# Side-chain replacements in a nanobody against a DUF1748 protein

The target was a DUF1748-domain-containing protein from Agaricomycetes incertae sedis.

Target sequence: MLGTLIHWGIDAVLLSAFLAGIRRTTGLTPKLSDVPNKDVRQLLRSYLEFGEYIFDFAVVIFGRSTSFERRS

Starting nanobody, numbered sequentially along the chain: QVQLQESGGGLVQPGGSLRLSCAASGSIDDFPLLGWYRQAPGKQRELVAAIDSDGEGSYADSVKGRFTISRDNAKNTVYLQMNSLKPEDTAVYYCTALDLPEYVLYWGQGTQVTVSS

Folding the sequences together gives this model.
């Protein structure tokens, strides 16, 4: 079951980057003001910020790849 | 956990060059992705260069052909060679290390680069 734990970690990274993509294309982001617990709210904020960083690295890395093209 | 300290920023004329250095308090061998962000006043942060554990650099389109990222694992240092500098490259430059297991990006304090005639 080590592979299952690795999958959940990868899924969490991918989900955070996906949410960053939603925010960048639509402006929509999870509403953290509805989360009453201050510590949980900060954890979610940090998780969303991490997704923005993952997205940035992905764009730069994929930008060197011939398997991707720039479209507008 | 790692602490990052940038150096090498300054004032330079357009067309000039600067070499930024980023000293790490611990081993950078454990960070498969390291990078340089920049942020100009009133603008969003931009990742301009990234380097993987194999030493392969990747670059934002805005700096391709002008900037080169490198790493020296023996010295725990990441470099950014910036050539053919333009006024739009003016920003605070931050060294970063991506910690995937901890879901965090480590940041240095930043170094100012100003390109002006």
């Amino acid at each position: 079951m080590l592979g299952t734990l690795i999958h959940w970690g990868i899924d969490a990274v991918l989900l955070s980057a996906f949410l960053a993509g939603i925010r960048r294309t639509t402006g929509l982001t999870p509403k953290l003001s509805d989360v009453p617990n201050k510590d949980v709210r900060q954890l979610l904020r940090s998780y969303l910020e991490f997704g923005e960083y993952i997205f940035d690295f992905a764009v730069v890395i994929f930008g060197r790849s011939t398997s991707f093209e720039r479209r507008s | 956990q790692v602490q990052l300290q940038e150096s090498g920023g300054g004032l330079v004329q357009p067309g000039g060059s600067l070499r930024l250095s980023c000293a790490a308090s611990g081993s950078i061998d454990d960070f498969p992705l390291l990078g340089w962000y920049r942020q100009a006043p009133g603008k969003q942060r931009e990742l301009v260069a990234a380097i993987d554990s194999d030493g392969e650099g990747s670059y934002a389109d805005s700096v391709k052909g002008r900037f080169t990222i490198s790493r020296d694992n023996a010295k725990n240092t990441v470099y950014l060679q910036m050539n053919s500098l333009k006024p739009e490259d003016t920003a605070v430059y931050y060294c970063t290390a991506l910690d995937l297991p901890e879901y965090v990006l480590y940041w240095g304090q930043g170094t100012q680069v100003t390109v002006s005639s």

All structures, and the effect of every replacement, were predicted by computation rather than measured.

## Ala50→Arg

With Ala50→Arg in the nanobody's CDR2, the modelled interface deteriorated sharply. Alanine had rested against target Phe57, whereas the mutant could not be placed reliably on the target. A long, charged side chain probably fitted poorly where a methyl group had met an aromatic ring. The starting design remained the incumbent.

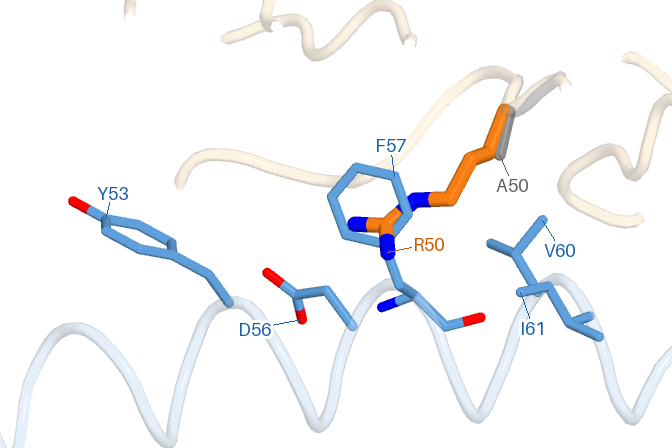
Ala50→Arg overlaid on the incumbent's pose, with the old side chain gray, the new one orange, and target Tyr53, Asp56, Phe57, Val60 and Ile61 blue. Here and below, any dashes link polar atoms that lie close in one sampled model; the discussion ignores those that don't recur across predictions.

## Leu33→Phe and Gly57→Phe

Pairing Leu33→Phe in CDR1 with Gly57→Phe in CDR2 made the modelled interface much worse. Binder Leu33 had lain against target Phe57 and Ile61, and binder Gly57 had grazed target Arg64. The mutant's placement was uncertain, and it was dropped. Either ring might have caused crowding, or losing glycine might have strained the loop.

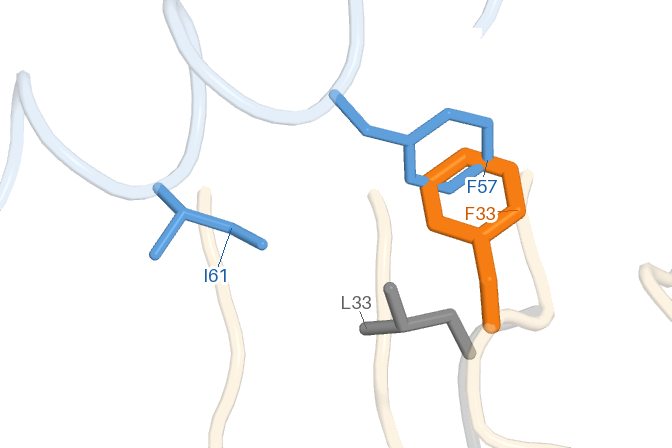
Leu33→Phe superposed on the incumbent's pose beside target Phe57 and Ile61.

## Asp54→Glu

Asp54→Glu in CDR2 left the modelled interface essentially unchanged. Neither acid made a lasting contact with the target, so an extra methylene presumably mattered little. The incumbent stayed.

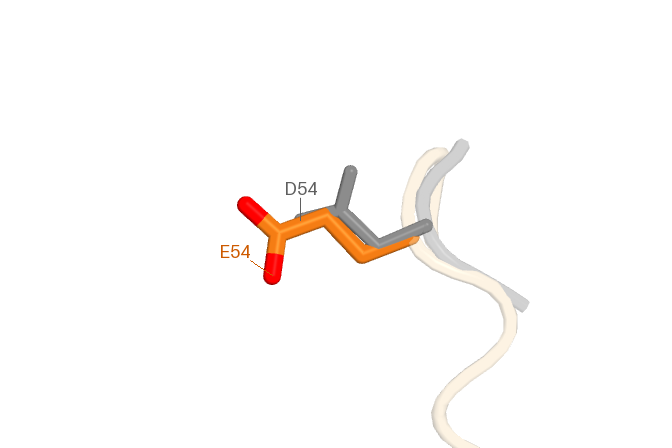
Asp54→Glu, with no target residue near enough to draw.

## Thr96→Trp and Tyr103→Lys

The modelled interface deteriorated severely under the CDR3 replacements Thr96→Trp and Tyr103→Lys. Binder Tyr103 had hydrogen-bonded to the backbone of target Gly9 and nestled against target Ala12, Val13 and Phe50, while binder Thr96 had only brushed target Phe57. No dependable complex emerged, and neither change was kept. Lysine probably served that nonpolar patch badly, although tryptophan's bulk could also have interfered.

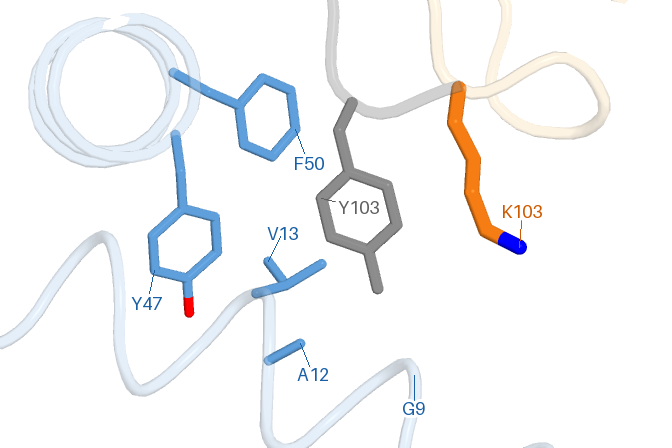
Tyr103→Lys overlaid on the incumbent's pose among target Gly9, Ala12, Val13, Tyr47 and Phe50.

## Leu33→Ile and Thr96→Leu

Leu33→Ile with Thr96→Leu brought a large deterioration in the modelled interface. Both original residues had bordered target Phe57, with Leu33 also reaching target Ile61. The mutant had no trustworthy placement and was discarded. Since both newcomers were hydrophobic, shape seemed a likelier difficulty than polarity.

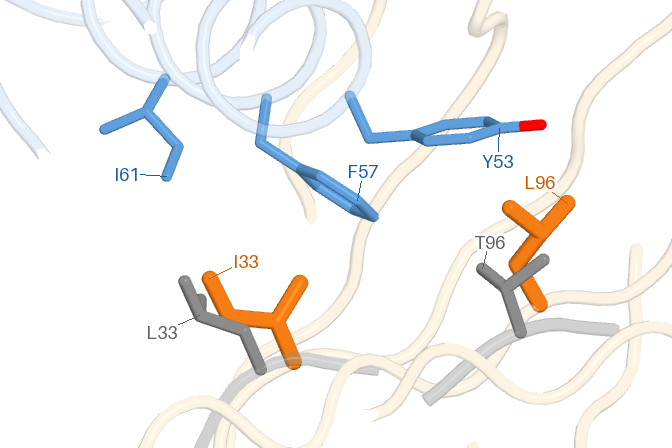
Leu33→Ile and Thr96→Leu near target Tyr53, Phe57 and Ile61.

## Gly35→Arg and Ser58→Ala

When Gly35→Arg in CDR1 accompanied Ser58→Ala in CDR2, the modelled interface deteriorated greatly. Binder Gly35 had skimmed target Phe57. Binder Ser58 had touched target Val60, Ile61 and Arg64, hydrogen-bonding to the last. The mutant's contacts could not be established, so crowding by arginine and loss of the hydroxyl were both possible causes. The incumbent stood.

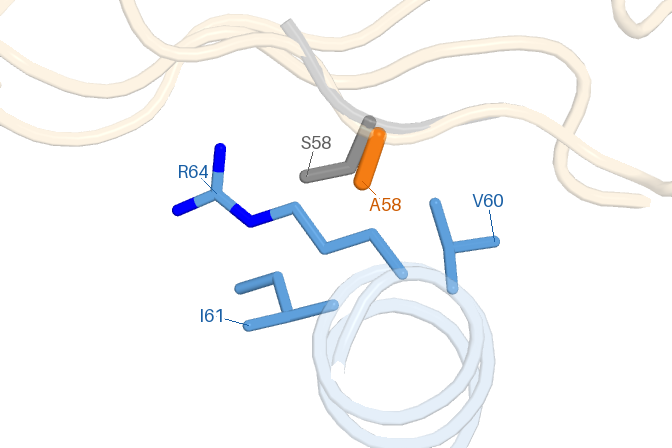
Ser58→Ala superposed on the incumbent's pose beside target Val60, Ile61 and Arg64.

## Tyr59→Ile and Leu105→Phe

Tyr59→Ile in CDR2 and Leu105→Phe in CDR3 made no appreciable difference to the modelled interface. Binder position 59 still only grazed target Val60. Phe105 kept leucine's contacts with target Tyr53 and Phe57 and added Phe50 and Ile54, while binder Thr96 settled against target Phe57.

However, binder Leu33 lost target Ile61, binder Leu98 lost target Ile54, and binder Lys64 lost its hydrogen bond to the backbone of target Gly63. Gains and losses apparently cancelled, and the pair was not adopted.

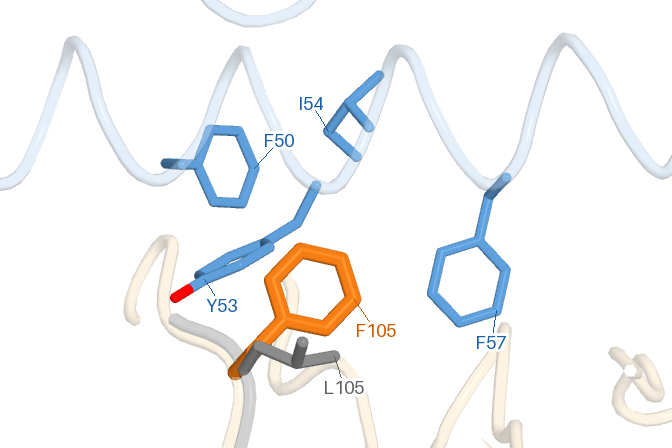
Leu105→Phe among target Phe50, Tyr53, Ile54 and Phe57.

## Ser58→Tyr

Ser58→Tyr alone caused the modelled interface to deteriorate steeply. Tyrosine still touched target Val60, Ile61 and Arg64, and binder Leu100 gained contact with target Phe50, but serine's hydrogen bond to Arg64 disappeared. That loss may have contributed, as may the ring's bulk. Serine was retained.

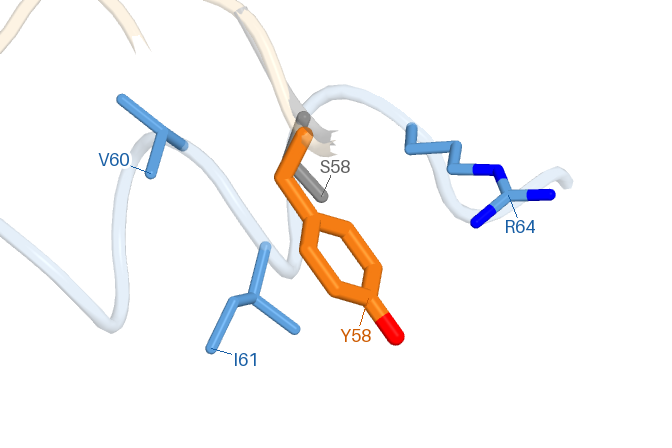
Ser58→Tyr beside target Val60, Ile61 and Arg64.

## Ser58→Glu and Leu100→Ile

A far poorer modelled interface followed Ser58→Glu and Leu100→Ile. Serine had fitted against target Val60, Ile61 and Arg64, whereas Leu100 in CDR3 had only skirted target Phe50 and Ile54. Although glutamate could in principle pair with that arginine, no reliable arrangement was found. The two effects could not be separated, and both changes were dropped.

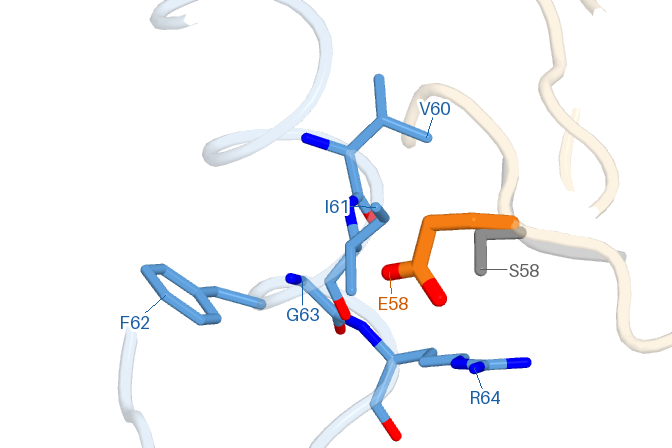
Ser58→Glu overlaid on the incumbent's pose along target residues Val60 to Arg64.

## Phe31→Tyr and Glu102→Gly

With Phe31→Tyr in CDR1 and Glu102→Gly in CDR3, the modelled interface improved. Neither position touched the target consistently before or after, but binder Leu98 gained contact with target Phe57. An indirect adjustment of the loops was plausible, though neither replacement could be credited alone. This mutant became the incumbent.

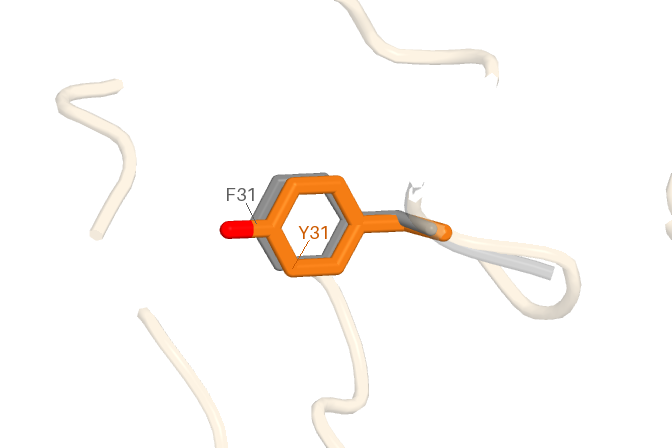
Phe31→Tyr, with no target residue within drawing range.

## Thr96→Val and Leu105→Val

The modelled interface deteriorated after Thr96→Val and Leu105→Val. Val96 engaged target Phe57 more fully than threonine had, while Val105 kept target Tyr53 but exchanged Phe57 for Phe50. In the binder's framework, Tyr37 gained contact with target Tyr53, Trp107 hydrogen-bonded to it, and Arg45 formed a salt bridge with target Glu49.

Meanwhile, binder Leu33 and Leu98 lost target Ile61 and Ile54, respectively. The disturbed nonpolar packing may have outweighed the additions, and the incumbent remained.

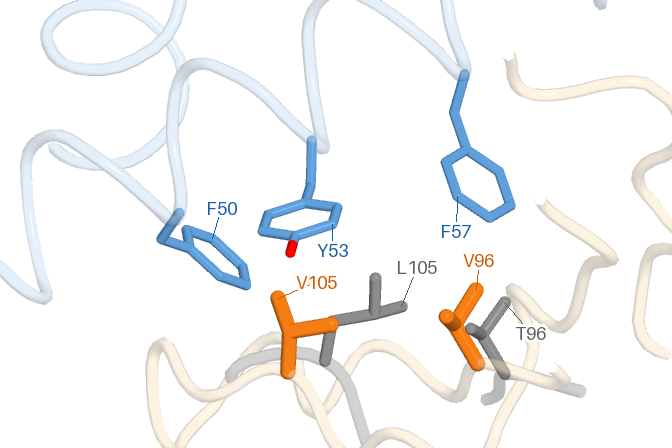
Thr96→Val and Leu105→Val near target Phe50, Tyr53 and Phe57.

## Leu34→His and Ser53→Arg

Leu34→His in CDR1 and Ser53→Arg in CDR2 together improved the modelled interface. Histidine, like leucine, only brushed target Phe57, and binder position 53 had no persistent partner in either form. Binder Leu98 even lost its contact with target Phe57, so the contacts did not explain the gain. Both replacements were carried forward.

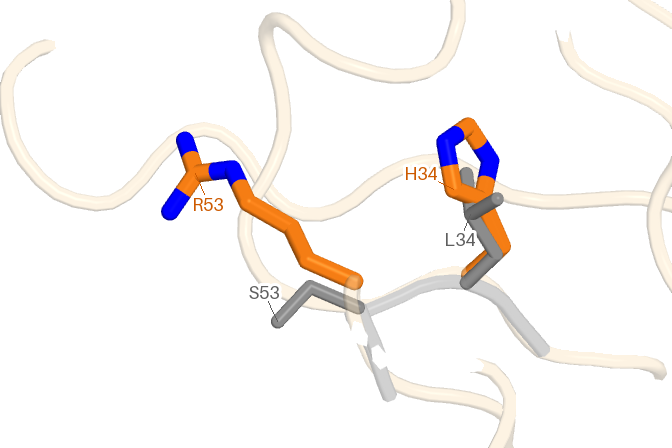
Leu34→His and Ser53→Arg, with no target residue close enough to show.

## Gly35→Gln

Under Gly35→Gln, the modelled interface deteriorated drastically. Glycine had lain at the edge of target Phe57, and the mutant could not be positioned with confidence. Together with the earlier mutant containing arginine here, this suggested little room for a long side chain. Glycine stayed.

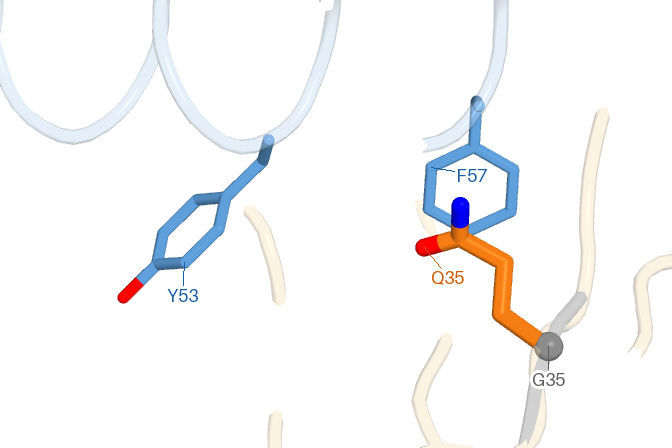
Gly35→Gln superposed on the incumbent's pose near target Tyr53 and Phe57.

## Tyr59→Trp

Tyr59→Trp improved the modelled interface. Tyrosine had merely grazed target Val60, whereas tryptophan lay against target Arg64 and hydrogen-bonded to it through its own backbone. That arginine switched its salt bridge from binder Glu56 to binder Asp61. Binder Ser58 lost target Ile61, and binder Lys64 lost its hydrogen bond to target Gly63.

An indole offers a broad, electron-rich face to arginine, which may have favored this arrangement. The mutant became the incumbent.

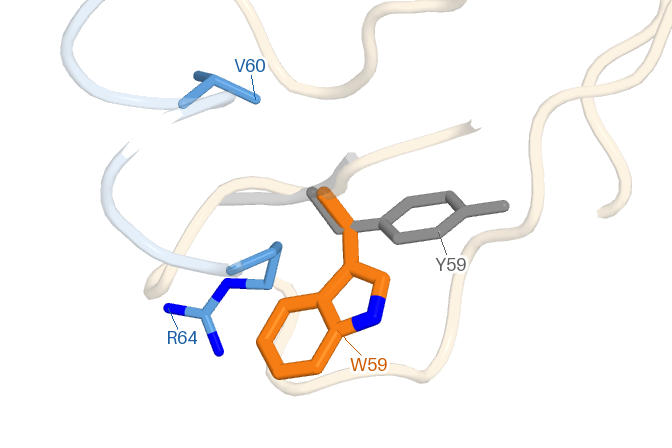
Tyr59→Trp beside target Val60 and Arg64.

## Trp59→Tyr and Tyr103→Pro

Combining the reversion Trp59→Tyr with Tyr103→Pro made the modelled interface deteriorate heavily. Binder positions 59 and 61 both lost their hold on target Arg64. Tyr103, which by then also reached target Tyr47, gave way to a proline that touched only target Phe50 and lacked the hydrogen bond to target Gly9. Either set of losses could have mattered, and the mutant was set aside.

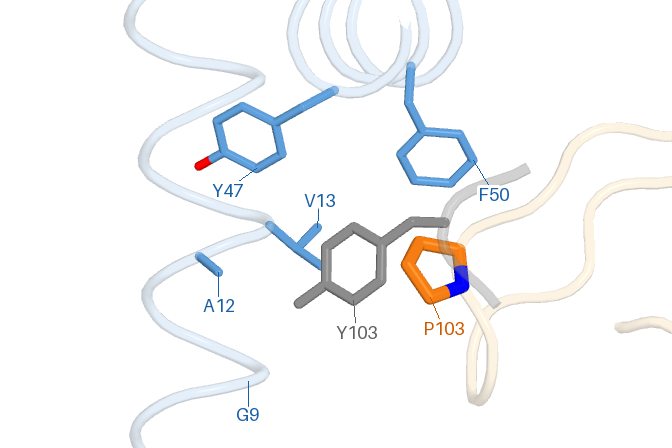
Tyr103→Pro with target Gly9, Ala12, Val13, Tyr47 and Phe50.

## Ser58→Gly and Tyr103→Arg

Ser58→Gly with Tyr103→Arg left the modelled interface far worse. The incumbent's serine had touched target Val60 and Arg64, by then without a hydrogen bond, and its tyrosine had spanned target Gly9, Ala12, Val13, Tyr47 and Phe50. The mutant found no credible placement and was not kept. Glycine may have loosened CDR2, and arginine probably suited the largely nonpolar patch poorly.

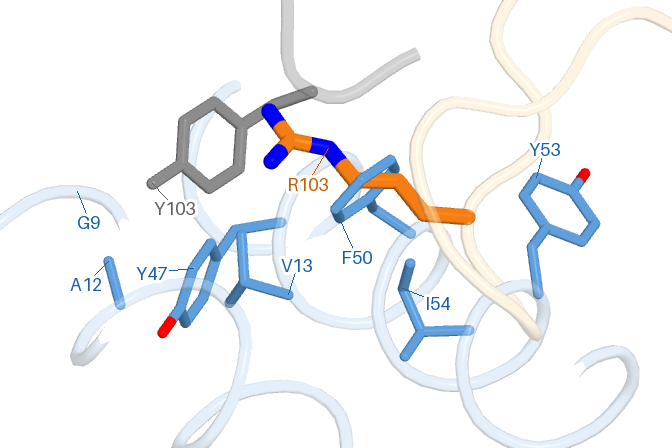
Tyr103→Arg overlaid on the incumbent's pose among target residues including Gly9, Ala12, Val13, Tyr47 and Phe50.

## The resulting design and the target's preferences

The best design carried Phe31→Tyr, Leu34→His, Ser53→Arg, Tyr59→Trp and Glu102→Gly. Its modelled interface was confidently predicted and greatly improved over the start.

Final sequence: QVQLQESGGGLVQPGGSLRLSCAASGSIDDYPLHGWYRQAPGKQRELVAAIDRDGEGSWADSVKGRFTISRDNAKNTVYLQMNSLKPEDTAVYYCTALDLPGYVLYWGQGTQVTVSS

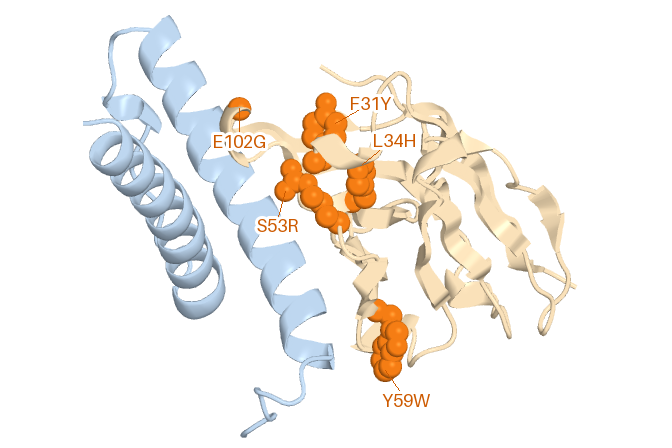
The final complex, with the target pale blue, the binder pale orange and side chains differing from the start as orange spheres.

The predictions favored a closely fitted nonpolar surface along the target's helical face. Binder Leu33, Leu47, Ala50 and Leu105 surrounded target Phe57, binder Leu98 covered target Phe50 and Ile54, and binder Leu105 and Trp107 met target Tyr53. Tyrosines combined packing with hydrogen bonding, binder Tyr37 at target Asp56 and binder Tyr103 in the patch around target Gly9. Near target Arg64, the preferred binder residues were a small serine at 58 and tryptophan at 59, alongside Asp61, which also paired with target Arg70.

The predictions disfavored long polar side chains at binder positions 35 and 50 and a bulky ring at 58. Every mutant that replaced Leu33 or Tyr103 also fared much worse, though always with a second change. They favored preserving this core while varying its margins, where four of the five retained replacements made little or no target contact.